# Reading a nanobody interface with ribosomal protein bL21

The target is bL21, a protein of the large subunit of the bacterial ribosome. The site combines a patch of β-strands with neighbouring loops.

Target sequence: MFAVIRTGGKQYRVAENDVIKIEKLAGEPGDAVSFGEVLMIGGEGDAKIGAPLVEGATVQAEVVEQMRNKKVIIFKKRRRQNSRRKNGHRQHQSIVRITGISA

Starting nanobody (VHH): DVQLVESGGGLVQAGGSLRLSCAASGFTGEAIIMYWGRQAPGKGREWVSGIVVLFGLTAYASSVKGRFTISRDNAKNTLYLQMNNLKPEDTALYYCARTDDDPRLPRYWGQGTQVTVSS

The two are predicted to dock like this:
Amino acid sequence: MFAVIRTGGKQYRVAENDVIKIEKLAGEPGDAVSFGEVLMIGGEGDAKIGAPLVEGATVQAEVVEQMRNKKVIIFKKRRRQNSRRKNGHRQHQSIVRITGISA
Amino acid sequence: DVQLVESGGGLVQAGGSLRLSCAASGFTGEAIIMYWGRQAPGKGREWVSGIVVLFGLTAYASSVKGRFTISRDNAKNTLYLQMNNLKPEDTALYYCARTDDDPRLPRYWGQGTQVTVSS
């Protein structure tokens, strides 16, 4: 069974136990999160595609890690002579593990 | 002035084939989902087949699975429905629909193309 979810303006094809890197969510490692924008469920039995969302579907996940975008960090180091105001911003990406798909 | 225009309908004998096209114009964003629906006389609308555009993942109603194939030409911004082994119960007005980057916005619809399958 898999789902396609939309979060942070981007789409992800996910299955239970997948670990994915997505646009930043609020939360600390260990926190449960739920994705309500489910575009598709498939892989076992009849597939469902939303019009636009699959009604009543959710994808459950757990925050694994909060991280900064590597490009931003590298850019700040190389731009140190010119600008230092990027420090202190929240991380742009979250790592989550998919714990369940409910339809 | 966005527009979806369906074409390729017509009269066909049972067992025959048709290929429907849905040309999209005037859209500035990318489609998230496109699908075909149909409405037979005196019946409600029926979802037929859909595609999640980014991944090319498809789904079909059980009544058409194995007979119909949805596809999309990204370069031409055109959605297709290949209909094989047509049956009289496939007679309907076929329309395409599109949802853009924000799935909360209203869906866009074409006016439809008539498919009539004679026994």

All structures and outcomes here are computed predictions, not assay measurements. Numbering is sequential along each chain, with no antibody scheme. Substitutions are always in the binder, and each variant is compared with the baseline, the best design so far.

## CDR2 and the target's strands and loops

Q: Binder A59 in CDR2 rests against target A47 and I49, while D102 in CDR3 has no steady partner. Give me a call on A59→Y/D102→W: keep, cut, or indifferent?

A: Cut; predicted binding worsens greatly, and the binder cannot be placed reliably. Tyrosine may be too large for the alanine's space, but this pair cannot separate the two effects.

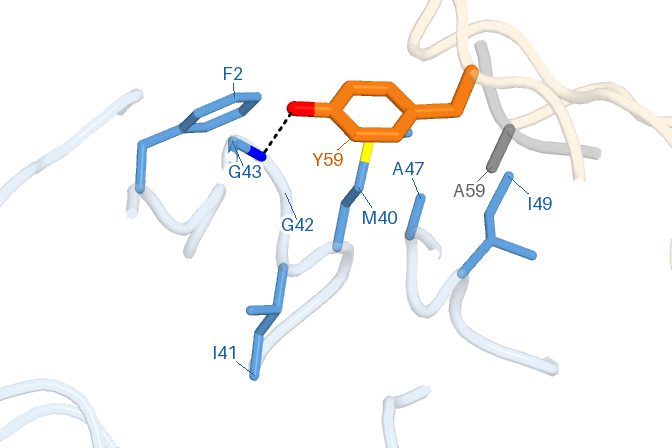
A59→Y near target A47 and I49, with the old side chain gray, the new one orange and target residues blue. Here and below, any dashes link polar atoms that lie close in one sampled model; the text counts only contacts that most of the models share.

Q: What happens to binding of the target when the binder carries only A59→K, at that same contact with target A47 and I49?

A: Modelled binding deteriorates sharply, and no dependable pose emerges. Changing position 59 is enough to do this, probably because a long, charged side chain cannot fit where a methyl group sat.

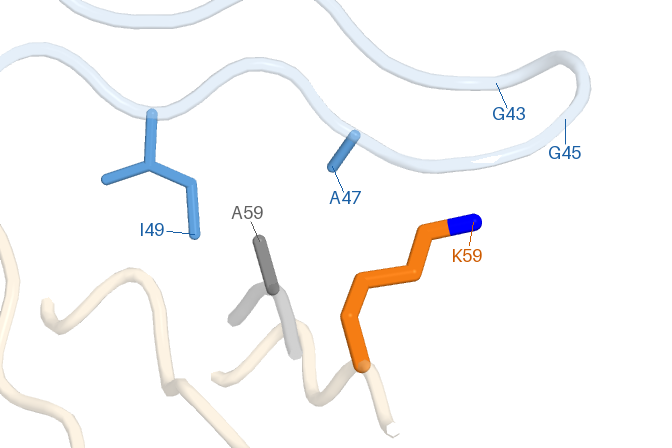
A59→K beside target G43, G45, A47 and I49.

Q: Binder L57 in CDR2 touches target F2, R13 and M40 on the strands. What happens to binding in the L57→V variant?

A: It is predicted to go far down. Valine retains only target F2, and binder D101 loses its backbone hydrogen bond to target R6, although binder W47 gains contact with target I49. Valine seems too short to span this patch.

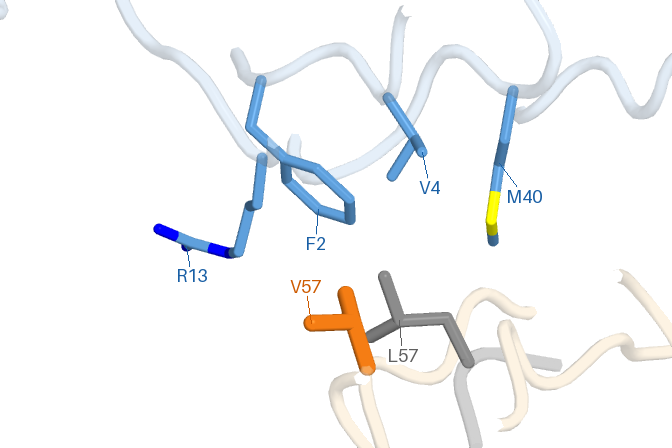
L57→V among target F2, V4, R13 and M40.

## Around the target's L39 and I49–P52 loop

Q: Binder R107 in CDR3 lies against target A51 and hydrogen-bonds to its backbone. Is R107→L a keep, a cut, or indifferent?

A: Indifferent; predicted binding is flat, so R107 stays. Leucine meets target P52 instead, and binder R104 comes near the like-charged target R6. The lost hydrogen bond may matter little, or the new nonpolar contact may offset it.

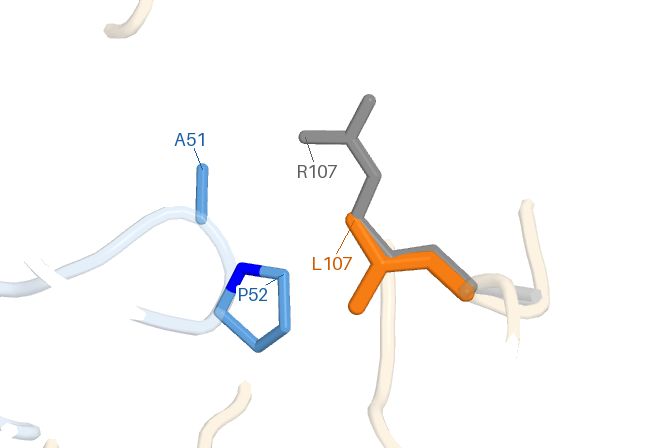
R107→L beside target A51 and P52.

Q: Binder I33 in CDR1 nestles among target L39, I49, G50 and P52. What happens to binding when the binder carries I33→T?

A: Binding is expected to deteriorate. Threonine holds only target I49. It branches like isoleucine but is smaller and polar, so it probably covers this hydrophobic surface less well.

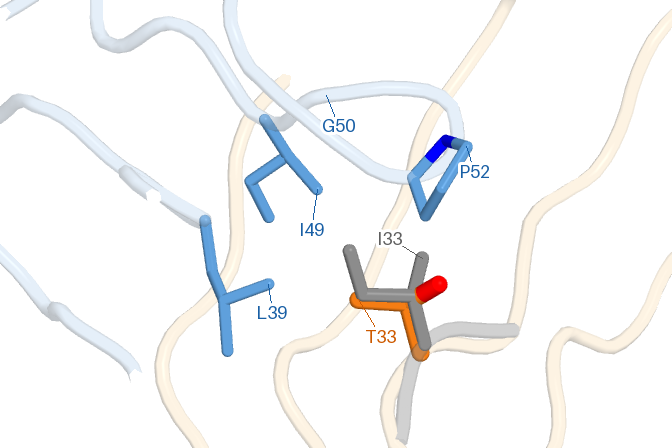
I33→T among target L39, I49, G50 and P52.

Q: Next door, binder I32 leans on target L39. What happens to binding in the I32→V variant?

A: It stays put in the prediction, and the baseline retains I32. Valine still reaches target L39, suggesting that isoleucine's extra carbon adds little.

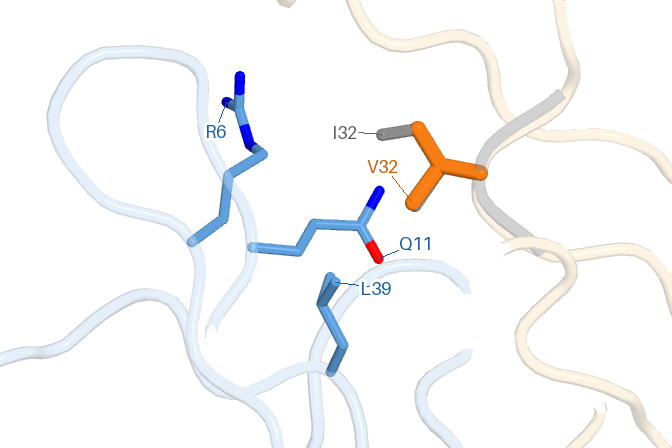
I32→V near target R6, Q11 and L39.

Q: Return to binder R107 and its hold on target A51. Give me a call on R107→Y: keep, cut, or indifferent?

A: Indifferent; computed binding is flat. Tyrosine lies against target A51 and P52 without the hydrogen bond, apparently an even trade, and is not carried forward.

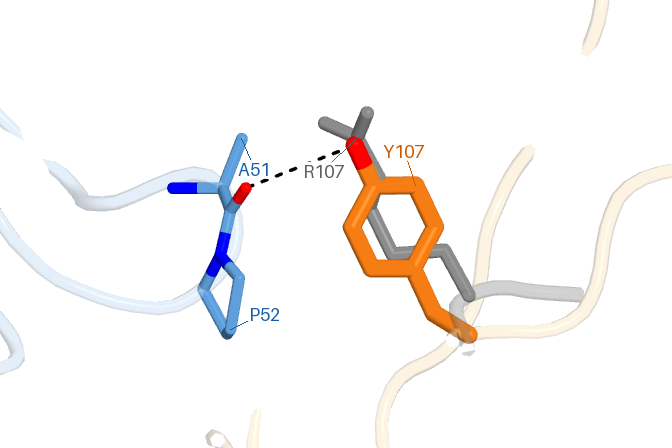
R107→Y next to target A51 and P52.

Q: Binder I32 touches target L39, and V52 in CDR2 sits against target M40 and I49. What happens to binding when the binder carries I32→V/V52→K?

A: Predicted binding deteriorates severely, with no trustworthy pose. Since I32→V alone is neutral, V52→K is the likely cause. Burying a charge against methionine and isoleucine would strip away its water without offering a partner.

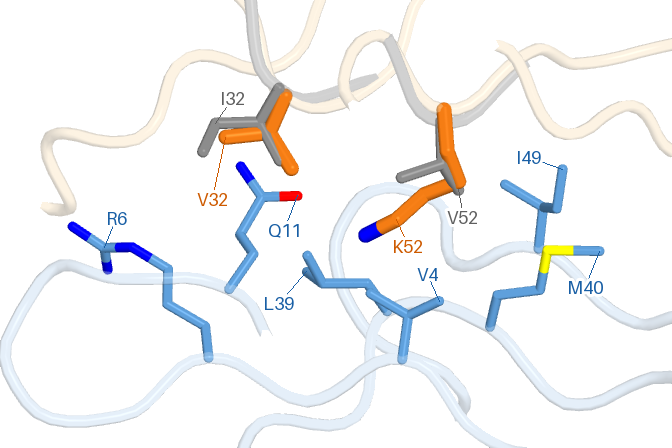
I32→V/V52→K laid onto the baseline's pose, near target L39, M40 and I49.

Q: Binder I33 contacts target L39, I49, G50 and P52. What happens to binding in the I33→Y variant?

A: It goes far down in the model, which finds no convincing placement. The ring is probably too bulky. Together with the threonine result, this suggests a space closely matched to isoleucine.

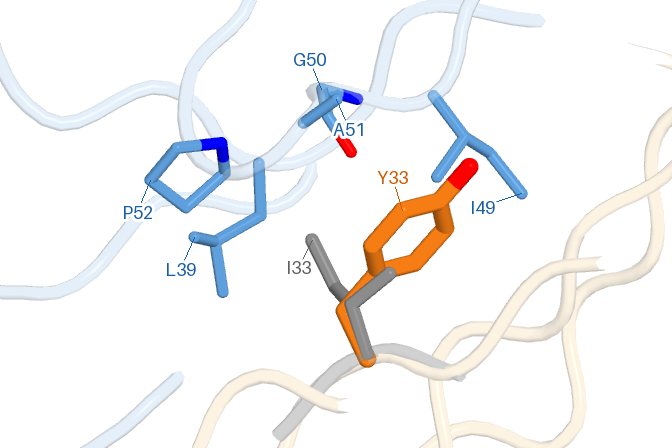
I33→Y superimposed on the baseline's pose, with target L39 and I49 through P52.

Q: R107→E reverses the charge of the binder residue bonded to target A51. Keep, cut, or indifferent?

A: Indifferent; predicted binding is flat, though glutamate only grazes target A51. R107 remains, but with leucine, tyrosine and glutamate all tolerated, its hydrogen bond appears dispensable. A visible contact need not be an important one.

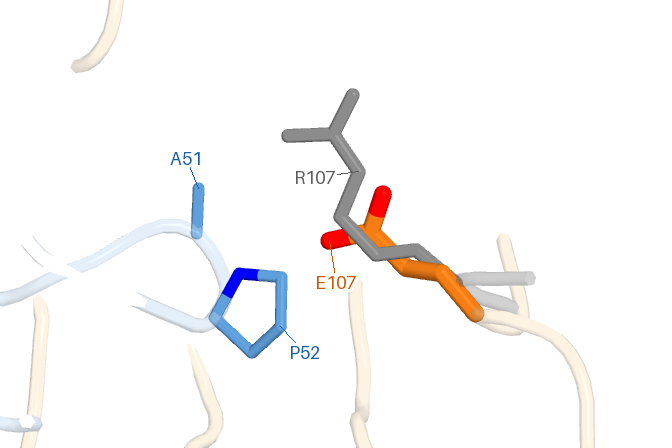
R107→E near target A51 and P52.

Q: Binder I32 meets target L39, and binder A59 meets target A47 and I49. What happens to binding when the binder carries I32→L/A59→D?

A: Computed binding deteriorates greatly, leaving no reliable pose. Neither substitution is tested alone, but suspicion falls on position 59, since every variant that enlarges this alanine fares similarly.

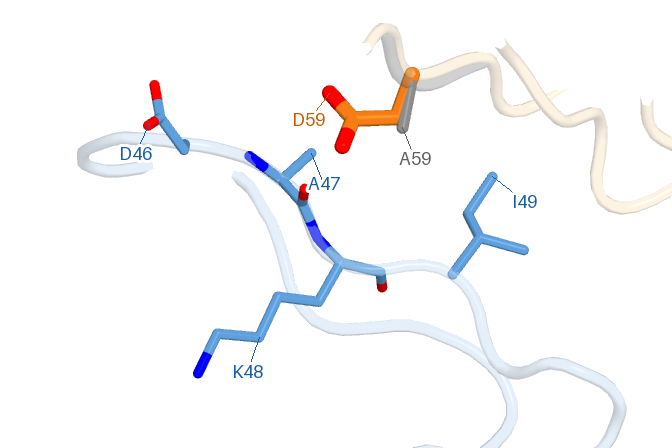
A59→D laid onto the baseline's pose, beside target D46, A47, K48 and I49.

## CDR3 near target R6, and neighbouring CDR1

Q: Binder D102 in CDR3 makes no lasting contact with the target. What happens to binding in the D102→T variant?

A: It is predicted to go up, and this variant becomes the baseline. T102 takes over from binder D101 in making a backbone hydrogen bond to target R6, while binder L105 settles against target R6, P52 and L53. The gain plausibly comes from the loop reseating itself more than from any direct grip by threonine's side chain.

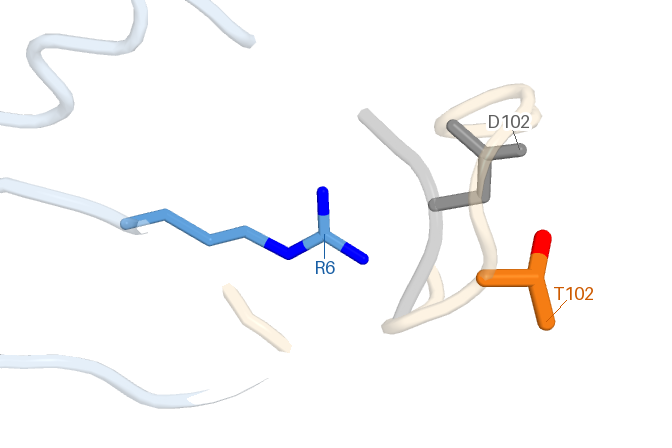
D102→T beside target R6.

Q: Binder I33 still sits among target L39, I49, G50 and P52. Give me a call on I33→E: keep, cut, or indifferent?

A: Cut; modelled binding worsens greatly. Glutamate retains only target P52, and binder L57 loses target R13, though binder I32 picks up target Q11. A carboxylate is probably costly on this nonpolar surface.

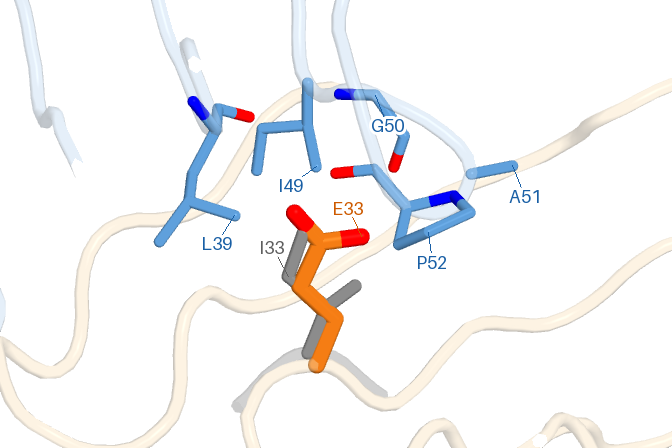
I33→E among target L39, I49, G50 and P52.

Q: In this baseline, binder D101 forms a salt bridge with target R6. What happens to binding when the binder carries D101→N?

A: Binding is expected to improve, and N101 joins the baseline. Asparagine hydrogen-bonds to target R6 and the backbone of target G9, while binder I32 gains target Q11. Unlike a carboxylate, an amide can both donate and accept hydrogen bonds, which may outweigh the lost charge pairing.

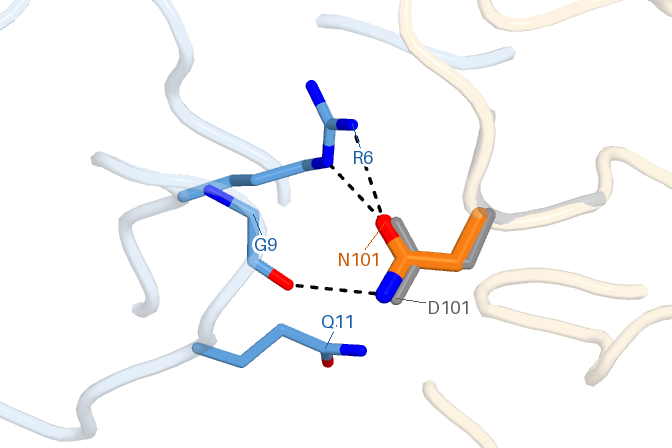
D101→N with target R6, G9 and Q11.

## Along the target loop and across the strands

Q: Binder Y35 in CDR1 rests on target A51, and I51 in CDR2 just brushes target I49. What happens to binding in the Y35→F/I51→L variant?

A: It is predicted to stay put, so neither is adopted. Both new residues keep those contacts, although binder I33 loses target G50. The tyrosine hydroxyl seems to contribute little.

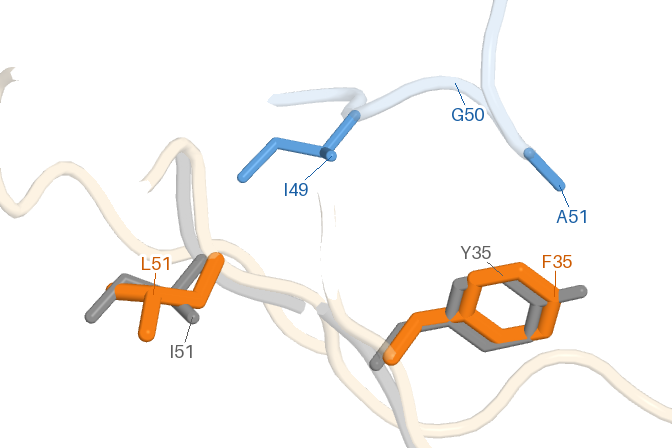
Y35→F/I51→L near target I49, G50 and A51.

Q: Binder T58 in CDR2 skims target M40, A47 and I49, while binder T102 makes its backbone hydrogen bond to target R6. Is T58→N/T102→R a keep, a cut, or indifferent?

A: Indifferent; computed binding is flat and the baseline stands. N58 lightly touches target M40 and I49, and R102 preserves the bond to target R6. That bond uses the backbone, which may explain why so different a side chain is tolerated.

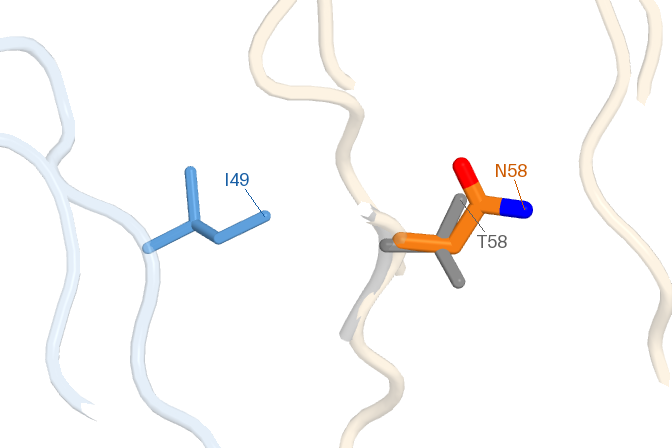
T58→N beside target I49.

Q: In CDR3, binder T99 touches target P52, and binder P106 has no steady partner. What happens to binding when the binder carries T99→I/P106→D?

A: Predicted binding improves, and both substitutions enter the baseline. I99 covers target A51 as well as P52, while D106 makes no steady contact. Binder P103 gains a backbone hydrogen bond to target R6, and binder I33 loses target P52. Added nonpolar contact, a loop freed of a proline, or both could be responsible.

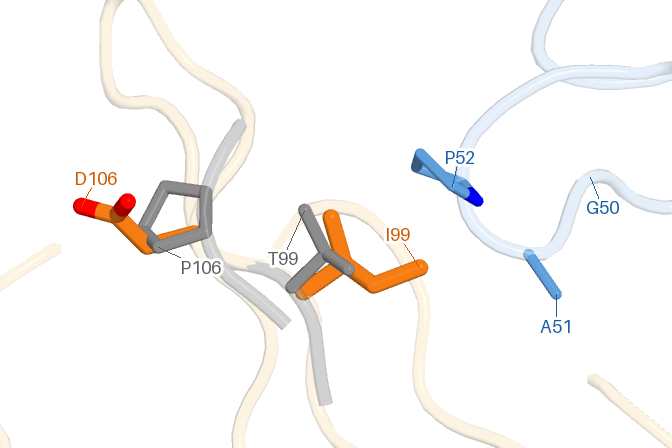
T99→I/P106→D with target G50, A51 and P52.

Q: Binder I99 now lies on target A51 and P52, with binder T102 still bonded to target R6. What happens to binding in the I99→M/T102→W variant?

A: It is expected to go far down. Methionine keeps the same partners, but W102 has no stable contact and binder I32 loses target Q11. Tryptophan may disturb the loop's approach to target R6, though a cost from the more flexible methionine cannot be excluded.

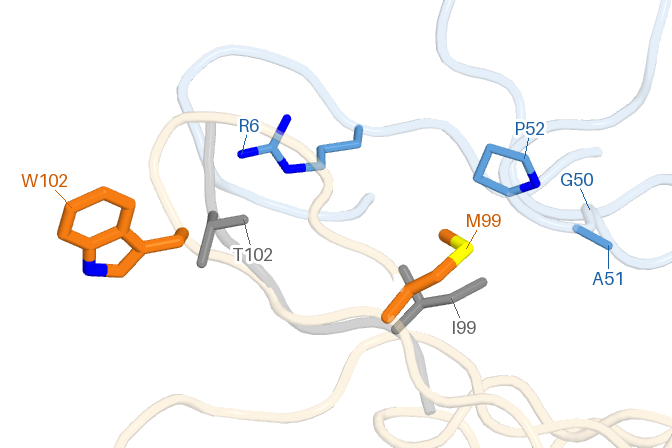
I99→M/T102→W near target R6, A51 and P52.

Q: Binder L57 spans target F2, R13 and M40. Give me a call on L57→W: keep, cut, or indifferent?

A: Cut; predicted binding worsens. Tryptophan retains those partners and adds target V4, but binder F55 loses target Q11 and Y12. The large ring appears to gain its contact by displacing a neighbour.

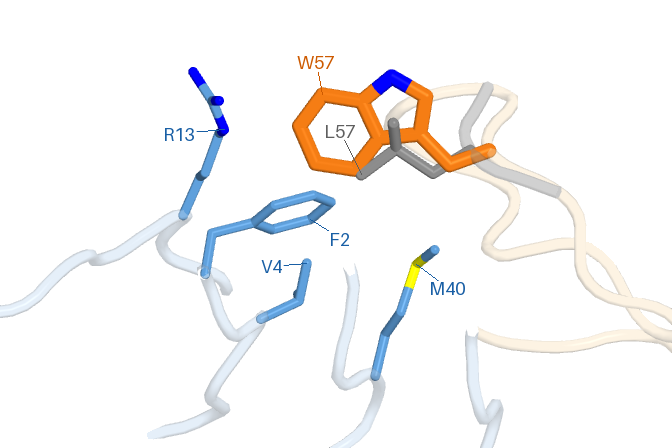
L57→W among target F2, V4, R13 and M40.

## The whole interface

The best design carries T99→I/D101→N/D102→T/P106→D and is predicted to bind far better than the start.

Final sequence: DVQLVESGGGLVQAGGSLRLSCAASGFTGEAIIMYWGRQAPGKGREWVSGIVVLFGLTAYASSVKGRFTISRDNAKNTLYLQMNNLKPEDTALYYCARIDNTPRLDRYWGQGTQVTVSS

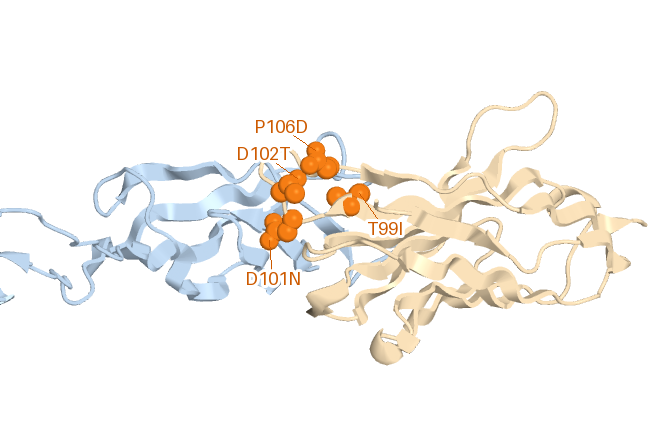
The final complex, with the target pale blue, the binder pale orange and side chains that differ from the start as orange spheres.

The predictions favor a closely fitted nonpolar core from CDR1 and CDR2: isoleucine at 33 against target L39 and I49, valine at 52 against target M40 and I49, leucine at 57 across the strands, and a small alanine at 59. Binder F55 also covers the strands, though no variant tests it directly.

In CDR3, they favor a loop that presents its backbone to target R6, with a neutral amide at 101 and threonine over aspartate at 102, where arginine also appears tolerated. Isoleucine at 99 and aspartate at 106 are supported only as a pair. Position 107 accepts varied chemistry, while valine at 32 and conservative changes at 35 and 51 make little difference.

The predictions argue against charge in the nonpolar core, extra bulk at 33, 57 or 59, and shorter side chains at 33 or 57. Tryptophan at 102 is also suspect, although it is never tested alone.